# Antibody substitutions at the interface with an SH3 and cysteine-rich domain-containing protein 3-like target

Target sequence: GPQCSSPPPLFRQGKIGEKIGYFPPNFIIRVRAGERVHKVTRSFVGNREIGQITLKKDQIVVQKGEEVNGYVKVYTGRKVGLFPVGFLQEI

Starting antibody Fv: VH: DVQLVESGGGLVQPGGSRKLSCSASGFTFDYHAMHWVRQAPEKGLEWVAYIENTRSRKYYADTVKGRFTISRDDPKNTLFLQMTSLRSEDTAMYYCVREEYGAAGSKLDFWGQGTTLTVSS VL: DIVMTQATSSVPVTPGESVSISCRSSKSLRFEFGINMLYWFLQRPGQSPQLLIYRAYVRASGVPDRFSGSGSGTAFTLTISRLEAEDVGVYYCMQTLKYPYTFGAGTKLELK

Predicted starting complex, target first:
């Protein structure tokens, strides 16, 4: 699974209740009840004019809401934007 | 060159089963979600099914839910539609369709030539 | 399900004229950032459908600029200026806001 990649994600949290984030140890991402956590599996340069976010492979994000038109809204602890659902893997 | 080639159609009796295949080439198959869209003779287009590139999510039109299963074999660049309990209203040309991910946000950007399924006694 | 309605089933046309094709949805197709999840396809006789317009007004790659899309919310229009004989076929609108994705019934352009 994603944990066998370098560097592995720290571990899965955030499936129920508020949880701390999984980015580098110095970063904390809060996860609310029912929110899903993903690892980025492919880097993507977003088009900011239509609300897309640029992320790199192996970043951890929290899904906000449901997929629409192949994209989901994701939160990185600092930024929010639309990202291709197919370039995410739930952890 | 992007290519999508459907196969496996033909004549089937009502209540029967059939598996359609779509062979993909010219692009990185496992980066794309895929769809099946069908068109009954002299009728309009009907979206049938969707499979995410990760295979985590599948969606179906209500008219086929419970009878059709979409699947994919990414190492072989192949999309499938397993059909069971076929009815005469399933008679149609079945198209394999690619979903494009990208900054443009387009969908259903490339269509195969189709394979015809005829369900008739 | 979101119902897509193309009220006109067939339009006889002459090369060189401008033609408009209407499409309405049972629910607003507007999404965040002012984006409308409405697509247009052309199916020429004997061919597979071809994507023409996505997000209501953006032309797909290789589509001539005589094709333009407009509208928002629940009402959309595809306009073909200086129609050419190769533009005959059936035009379909489709929404991608919610599953199941749904098409209009199609509007056929055919030479007089």
């Amino acid at each position: 699974g994603p944990q066998c990649s370098s560097p592995p994600p720290l571990f899965r949290q955030g499936k129920i209740g508020e949880k701390i984030g999984y980015f580098p140890p110095n970063f904390i991402i809060r996860v609310r009840a029912g929110e899903r956590v993903h690892k980025v599996t492919r880097s993507f340069v977003g088009n900011r004019e239509i609300g897309q976010i640029t992320l790199k492979k192996d970043q951890i994000v929290v899904q906000k809401g449901e997929e629409v038109n192949g994209y989901v809204k994701v939160y990185t602890g600092r930024k929010v934007g639309l990202f291709p659902v197919g370039f995410l893997q739930e952890i | 060159d992007v290519q999508l080639v459907e196969s496996g159609g033909g004549l089937v009796q009502p209540g029967g089963s059939r598996k359609l295949s779509c062979s993909a080439s010219g692009f990185t198959f496992d980066y794309h979600a895929m769809h099946w869209v069908r068109q009954a003779p002299e009728k309009g287009l009907e979206w049938v099914a969707y499979i995410e590139n990760t295979r985590s999510r599948k969606y179906y039109a209500d008219t086929v839910k419970g009878r059709f299963t979409i699947s994919r074999d990414d190492p072989k660049n192949t999309l499938f539609l397993q059909m069971t309990s076929l009815r005469s209203e399933d008679t149609a040309m079945y198209y394999c369709v690619r979903e494009e991910y990208g900054a443009a946000g387009s969908k259903l950007d490339f269509w195969g030539q189709g394979t015809t399924l005829t369900v008739s006694s | 399900d979101i119902v897509m309605t193309q009220a006109t089933s067939s339009v006889p046309v002459t090369p060189g004229e401008s033609v408009s094709i209407s499409c309405r949805s049972s629910k607003s197709l507007r999404f965040e950032f002012g984006i409308n999840m409405l697509y247009w396809f052309l199916q020429r006789p004997g061919q597979s459908p071809q994507l023409l317009i996505y997000r209501a007004y953006v032309r797909a790659s290789g589509v001539p600029d005589r094709f333009s899309g407009s509208g928002s919310g629940t009402a959309f229009t595809l306009t073909i200026s200086r129609l050419e004989a190769e533009d005959v076929g059936v035009y379909y609108c489709m929404q991608t806001l919610k599953y199941p994705y749904t098409f209009g019934a199609g509007t056929k352009l055919e030479l007089k």

The target comes from SH3 and cysteine-rich domain-containing protein 3-like of jawed vertebrates. All structures and outcomes here are computed predictions, and none has been measured experimentally. Antibody residues carry the prefix H: (heavy) or L: (light), target residues carry none, and numbering is sequential along each chain.

The site consists mostly of loops, supported by strand residues such as Y71, K73, L82 and P84. In the starting model, CDR-H3 lies across G70, Y71 and P84 to F87, CDR-H2 reaches V85 and G86, and CDR-H1 meets R42. The light chain covers I50, G51, V68 and L82 and makes polar contacts with E67, N69 and K73. Each design is built on the current lead, initially the starting Fv, and compared with it.

## Design 1: H:S106->A

With H:S106->A, the modelled interface deteriorates sharply, and the substitution is dropped. This CDR-H3 serine has no persistent contact with the target, yet without its hydroxyl the antibody cannot be placed reliably. The contacts do not explain the loss, although an effect on loop shape is possible.

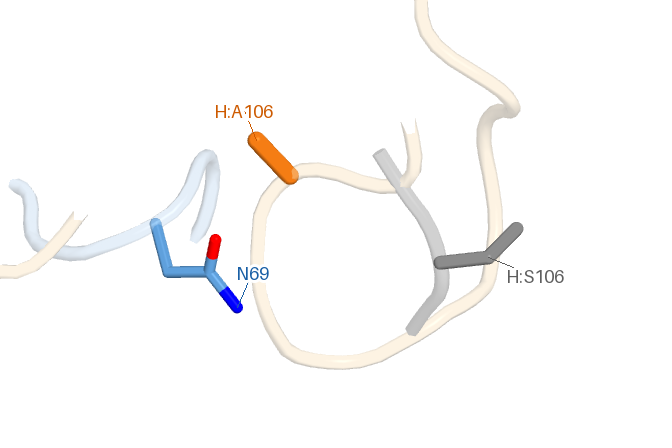
H:S106->A near N69, overlaid on the earlier design's pose, with the old side chain in gray, the new one in orange and target residues in blue. Dashes in these pictures mark polar contacts in a single prediction; the text follows the consensus of the predictions, so the two can differ.

## Design 2: H:G102->T

H:G102->T leaves the modelled interface essentially unchanged and is not kept. Glycine and threonine both hydrogen-bond to Y71 through the CDR-H3 backbone. Such a bond needs no particular side chain, and there appears to be room for a small branched one.

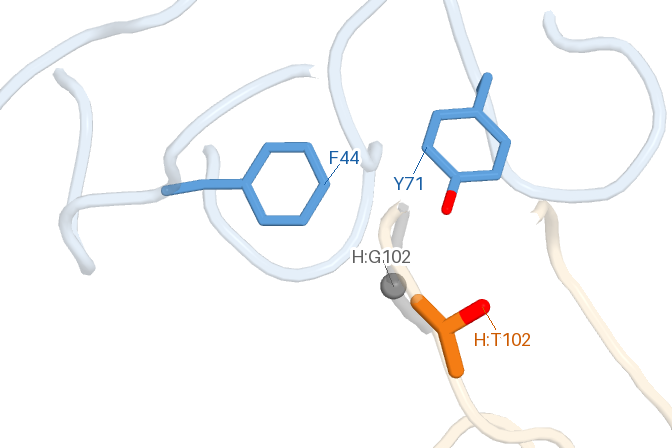
H:G102->T beside F44 and Y71.

## Design 3: H:E52->D + H:Y101->F + L:Y39->A

The modelled interface deteriorates under H:E52->D + H:Y101->F + L:Y39->A, so the current lead stays. In that lead, H:E52 rests against V85, H:Y101 covers G70, P84, G86 and F87, and L:Y39 hydrogen-bonds to N69. The substitutions shorten the acid, remove a hydroxyl and eliminate the side chain that bonds to N69. No dependable pose emerges, and their effects cannot be separated.

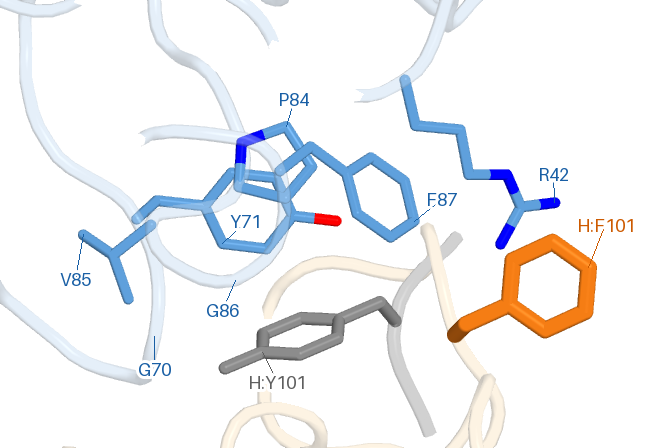
H:Y101->F among R42, G70, Y71 and P84 to F87.

## Design 4: H:G105->D

After H:G105->D, the modelled interface deteriorates, and glycine is retained. This CDR-H3 residue only grazes N69 and Y71, while the aspartate variant has no well-defined placement. A charged side chain may be hard to accommodate so near the target, or the loop may benefit from a very small residue here.

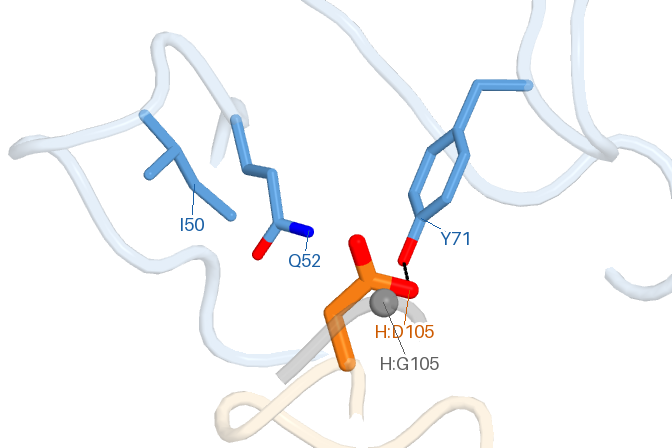
H:G105->D with I50, Q52 and Y71.

## Design 5: H:Y101->T + H:G102->L + L:F33->Q

H:Y101->T + H:G102->L + L:F33->Q makes the modelled interface deteriorate severely and is discarded. It removes the CDR-H3 ring lying over G70, P84, G86 and F87, and the CDR-L1 ring lying over I50, G51 and L82. It also adds bulk where the backbone bonds to Y71. The loss of nonpolar surface is a plausible cause, but the pose is too uncertain to show which substitution matters.

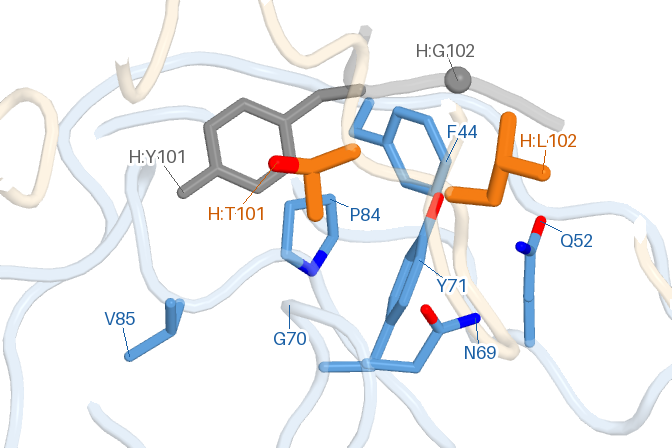
H:Y101->T + H:G102->L overlaid on the earlier design's pose, near F44, Q52, G70, Y71 and P84.

## Design 6: H:E52->R

The modelled interface improves greatly with H:E52->R, and this design becomes the current lead. Arginine preserves the CDR-H2 contact with V85 and adds a salt bridge to E67. H:Y50 also gains a hydrogen bond to E67, while L:Y99 loses its close packing there.

Charge complementarity is the likely explanation. An acid at H:52 is a poor neighbor for E67, whereas arginine offers a positive tip for the carboxylate and an aliphatic stem for the valine.

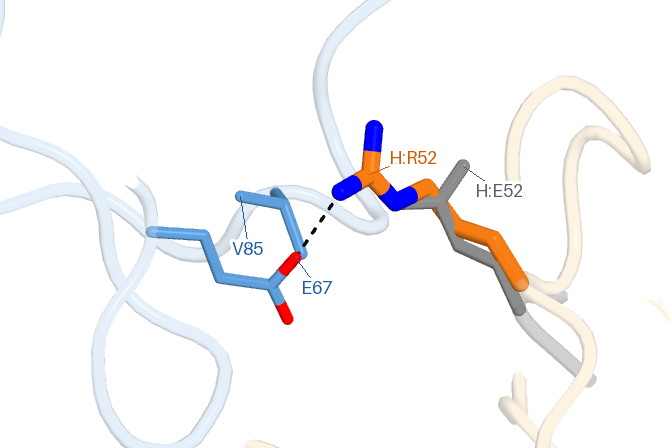
H:E52->R beside E67 and V85.

## Design 7: H:Y31->W + H:G105->A + L:L97->I

Under H:Y31->W + H:G105->A + L:L97->I, the modelled interface holds steady, and the set is not adopted. Tryptophan lies against R42 as tyrosine does, and L:97 remains only marginally in touch with V68. The new methyl at H:105 meets Y71, and H:K107 engages N69. However, H:S106 loses contact with both target residues and the bond from H:Y50 to E67 disappears, so gains and losses may cancel.

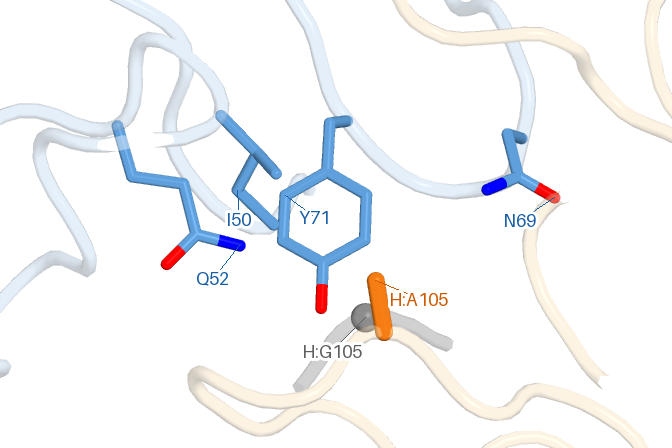
H:G105->A among I50, Q52, N69 and Y71.

## Design 8: H:Y101->S + L:F31->E + L:F33->Y

A large deterioration of the modelled interface follows H:Y101->S + L:F31->E + L:F33->Y, and none is carried forward. Serine only skims the surface that H:Y101 covers, from G70 to the stretch between P84 and F87. Glutamate at L:31 gives up the contacts with V68 and L82, and tyrosine at L:33 trades I50 for L82. A new contact between H:A103 and F44 does not compensate. Uncovering the nonpolar patches beneath H:101 and L:31 is probably the main cost, though neither substitution is isolated.

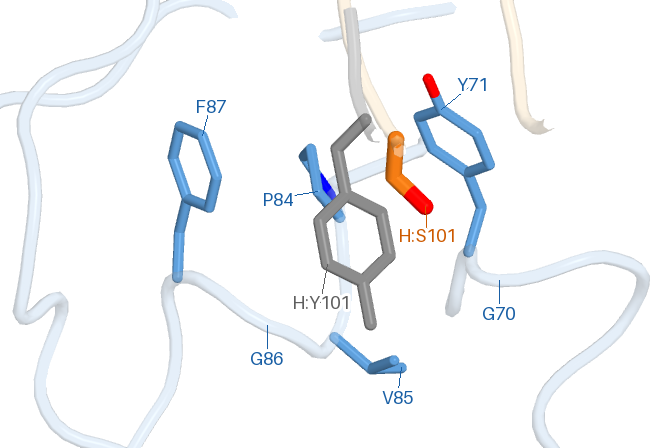
H:Y101->S facing G70, Y71 and P84 to F87.

## Design 9: L:F31->Y

L:F31->Y has little effect on the modelled interface, so the current lead is unchanged. Either ring sits against V68 and L82. This CDR-L1 position appears to contribute through its aromatic surface, and the added hydroxyl finds no partner on the target.

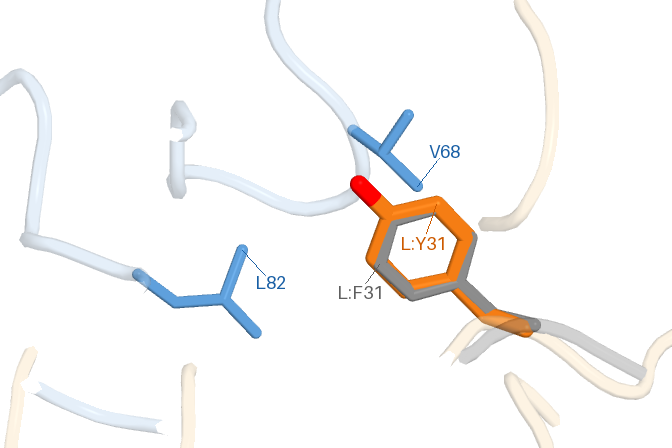
L:F31->Y beside V68 and L82.

## Design 10: H:E99->N + H:G105->V + L:E32->Y

With H:E99->N + H:G105->V + L:E32->Y, the modelled interface deteriorates, and the design is set aside. Tyrosine at L:32 touches G51, K73 and L82 but forfeits the salt bridge to K73. In CDR-H3, H:99 loses its faint contacts with N69 and G70, while the valine leans on N69. H:S106 forms hydrogen bonds to N69 but leaves Y71, and H:A103 loses its backbone bond to N47. The missing charge pair and the rearranged loop contacts could each contribute.

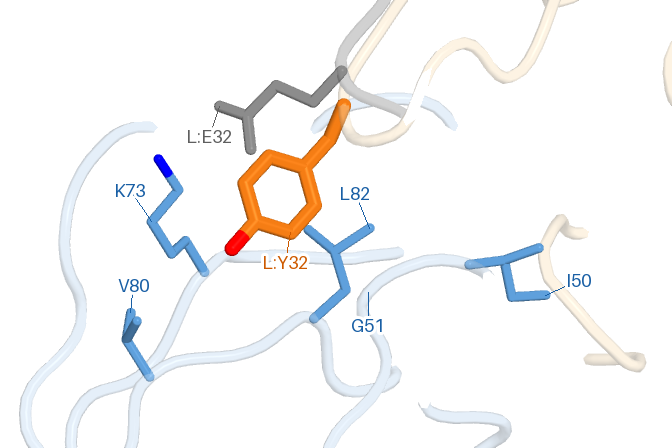
L:E32->Y among I50, G51, K73, V80 and L82.

## Design 11: H:Y31->F + L:F33->I + L:I35->T

The modelled interface is about the same after H:Y31->F + L:F33->I + L:I35->T, which is not retained. Phenylalanine keeps the contact with R42, suggesting that the hydroxyl at H:31 is dispensable. Isoleucine at L:33 stays on G51 but no longer reaches I50, which threonine at L:35 still touches. This part of CDR-L1 seems to tolerate smaller, uncharged side chains.

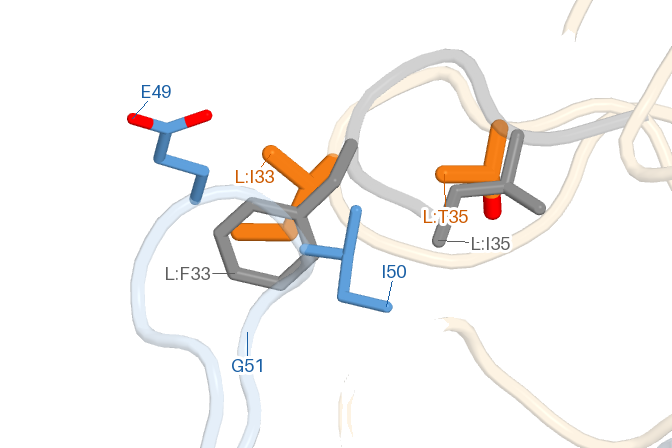
L:F33->I + L:I35->T next to E49, I50 and G51.

## Design 12: H:A103->N

H:A103->N produces no clear change in the modelled interface and is not adopted. The hydrogen bond to N47 comes from the CDR-H3 backbone and persists with either residue. The new amide adds no lasting contact.

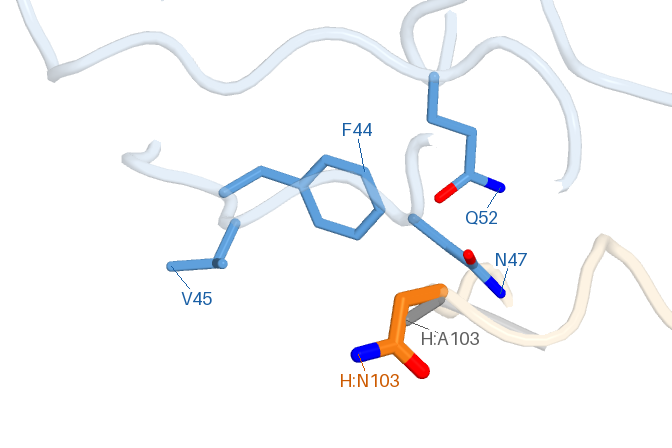
H:A103->N near F44, V45, N47 and Q52.

## Design 13: H:G102->T + L:F31->Y + L:M37->L

H:G102->T + L:F31->Y + L:M37->L improves the modelled interface, and all three substitutions enter the current lead. The backbone of H:T102 now bonds to Q52 as well as Y71, and L:Y31 maintains the contacts with V68 and L82. Leucine at L:37 stays against N69 but loses methionine's reach to V68, and L:T96 no longer packs closely with N69.

The first two substitutions are each neutral alone, although H:G102->T was tested before H:R52 was present. The gain may therefore come from the leucine, from the added bond to Q52 in this background, or from the combination.

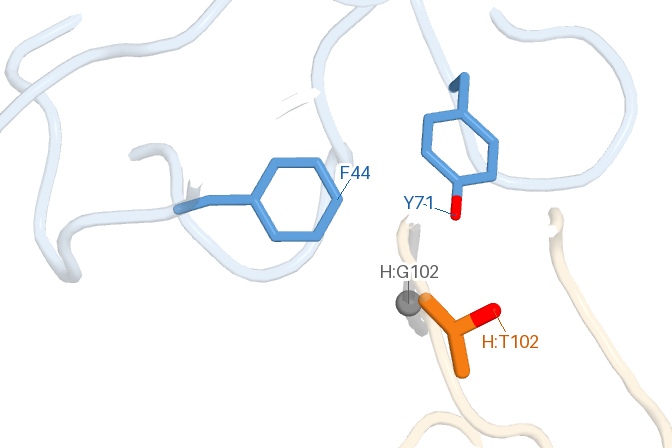
H:G102->T with F44 and Y71.

## Design 14: H:A103->N + H:A104->R + H:S106->A

The modelled interface improves with H:A103->N + H:A104->R + H:S106->A, making this the current lead. Local contacts change little: H:103 keeps its backbone bond to N47, H:R104 only brushes I50 and Q52, and H:A106 lies against N69 and Y71 as the serine does. The new contacts arise elsewhere, between H:Y31 and F87, H:T54 and Q89, and L:Y99 and E67.

The altered CDR-H3 may seat the whole Fv slightly differently, but no single substitution can be credited. H:S106->A is strongly unfavorable in the starting Fv, so its effect evidently depends on the surrounding sequence.

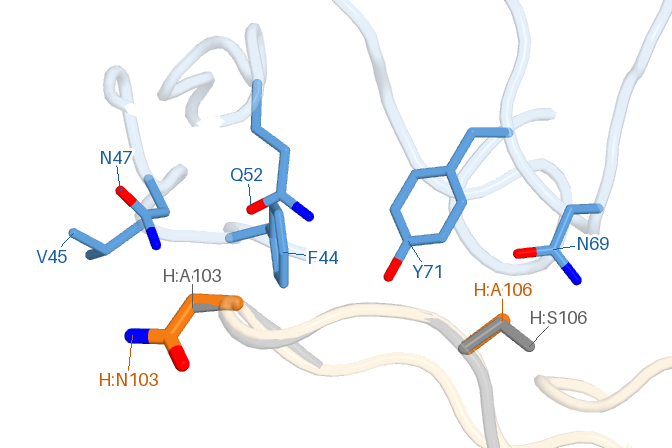
H:A103->N + H:S106->A among F44, N47, Q52, N69 and Y71.

## Design 15: L:L37->I

On introducing L:L37->I, the modelled interface deteriorates, and leucine stays. Both isomers touch N69, but with isoleucine L:Y99 loses its hydrogen bond and packing with E67, while H:Y101 gains contact with Y71. Unlike methionine and leucine, isoleucine branches next to the backbone, which may disturb the neighboring light-chain residues.

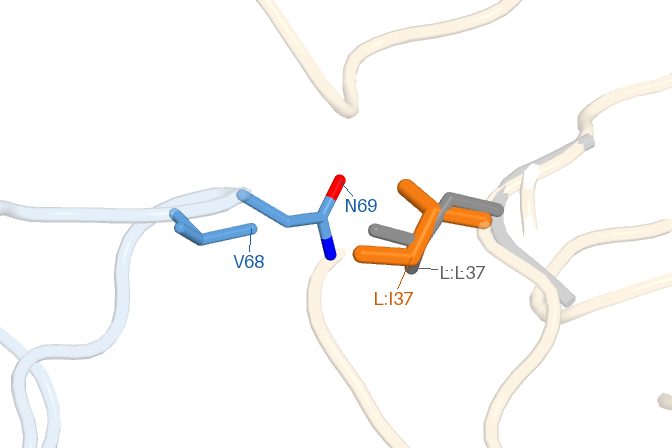
L:L37->I beside V68 and N69.

## Design 16: H:N53->T

H:N53->T causes the modelled interface to deteriorate and is rejected. Threonine still touches G86 but lacks asparagine's hydrogen bond to that residue's backbone. New contacts between H:Y50 and E67 do not make up the difference. The longer amide side chain probably reaches a main-chain group that the threonine hydroxyl cannot.

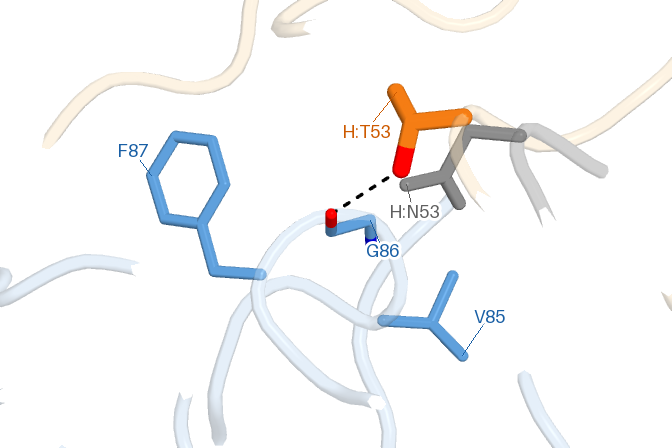
H:N53->T next to V85, G86 and F87.

## Design 17: H:R57->G + H:R104->F + L:F33->K

With H:R57->G + H:R104->F + L:F33->K, the modelled interface deteriorates markedly, and the current lead stands. Glycine removes a positive charge from beside R36, which should relieve repulsion but may also loosen CDR-H2. Phenylalanine at H:104 only grazes N47, in place of I50 and Q52. Lysine at L:33 keeps I50 and G51 but loses L82 and puts a charge on a nonpolar patch.

Although H:Y50 gains a bond to E67, the heavy chain loses contacts with Q89, V85 and Q52. The damage is widespread and cannot be assigned to one substitution.

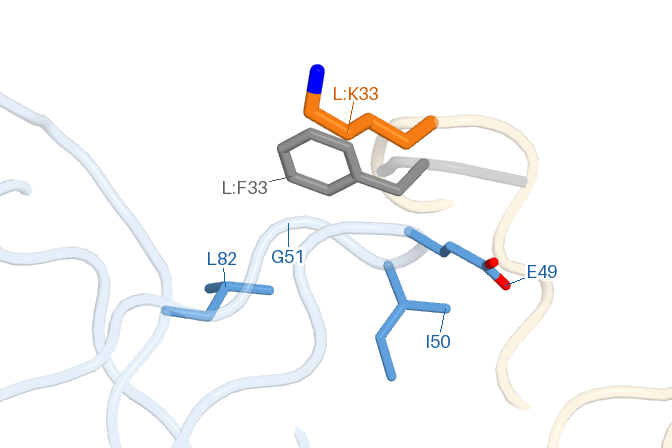
L:F33->K facing E49, I50, G51 and L82.

## Design 18: H:R57->V + L:Y39->R + L:L97->S

H:R57->V + L:Y39->R + L:L97->S leaves the modelled interface much as it is, and the set is not kept. Valine removes the like-charge pairing with R36, with no net benefit in this combination. Arginine at L:39 takes over tyrosine's hydrogen bond to N69, suggesting that a long polar side chain can replace the ring. L:97 remains peripheral to V68, and L:F33 loses contact with L82.

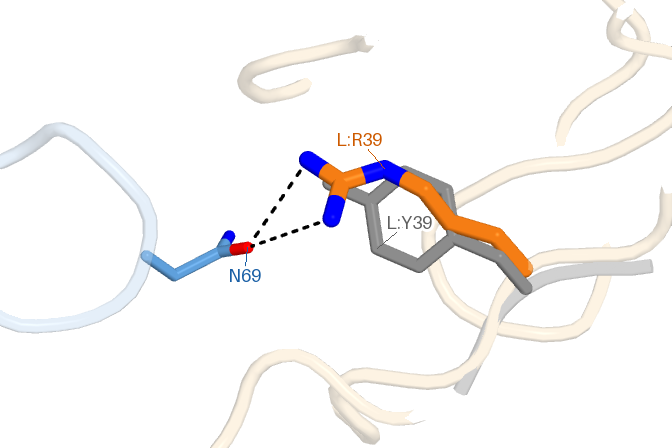
L:Y39->R beside N69.

## The final design

Design 14 is the best overall, with the sequence: VH: DVQLVESGGGLVQPGGSRKLSCSASGFTFDYHAMHWVRQAPEKGLEWVAYIRNTRSRKYYADTVKGRFTISRDDPKNTLFLQMTSLRSEDTAMYYCVREEYTNRGAKLDFWGQGTTLTVSS VL: DIVMTQATSSVPVTPGESVSISCRSSKSLRYEFGINLLYWFLQRPGQSPQLLIYRAYVRASGVPDRFSGSGSGTAFTLTISRLEAEDVGVYYCMQTLKYPYTFGAGTKLELK

It carries H:E52->R + H:G102->T + H:A103->N + H:A104->R + H:S106->A + L:F31->Y + L:M37->L. Its interface is modelled with confidence and is predicted to be far better than that of the starting Fv.

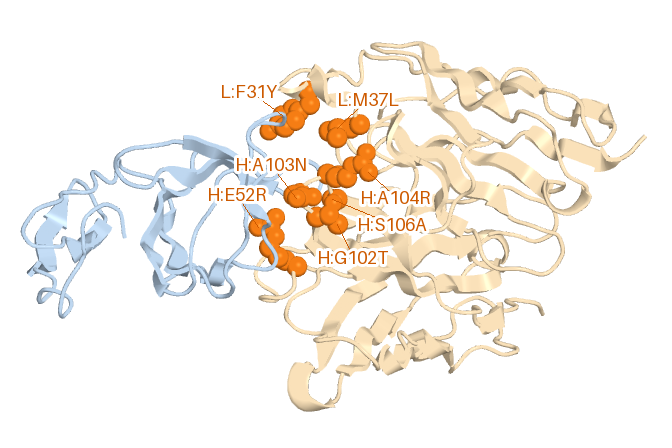
The final complex, with the target in pale blue, the antibody in pale orange and side chains that differ from the start as orange spheres.

## What the predictions favor for this target

The clearest preference is for arginine at H:52, pairing with E67 while resting on V85. The predictions also favor asparagine at H:53 for the G86 backbone and, less certainly, glutamate at L:32 for K73. N69 is met by hydrogen-bonding side chains at L:39 and L:96, with leucine alongside at L:37.

Aromatic residues suit the broader surfaces: tyrosine at H:101 over G70 and P84 to F87, phenylalanine or tyrosine at L:31 against V68, and any of the tested rings at H:31 against R42. A nonpolar residue at L:33 suits the region around I50 and G51. H:102 and H:103 bond to Q52, Y71 and N47 through their backbones and accept modest side chains, whose value appears to depend on context, as does that of H:106.

The predictions argue against an acid at H:52, aspartate at H:105, threonine at H:53 and isoleucine at L:37. Small polar residues at H:101 and charges at L:31 or L:33 are also best avoided, although that evidence comes only from combined substitutions.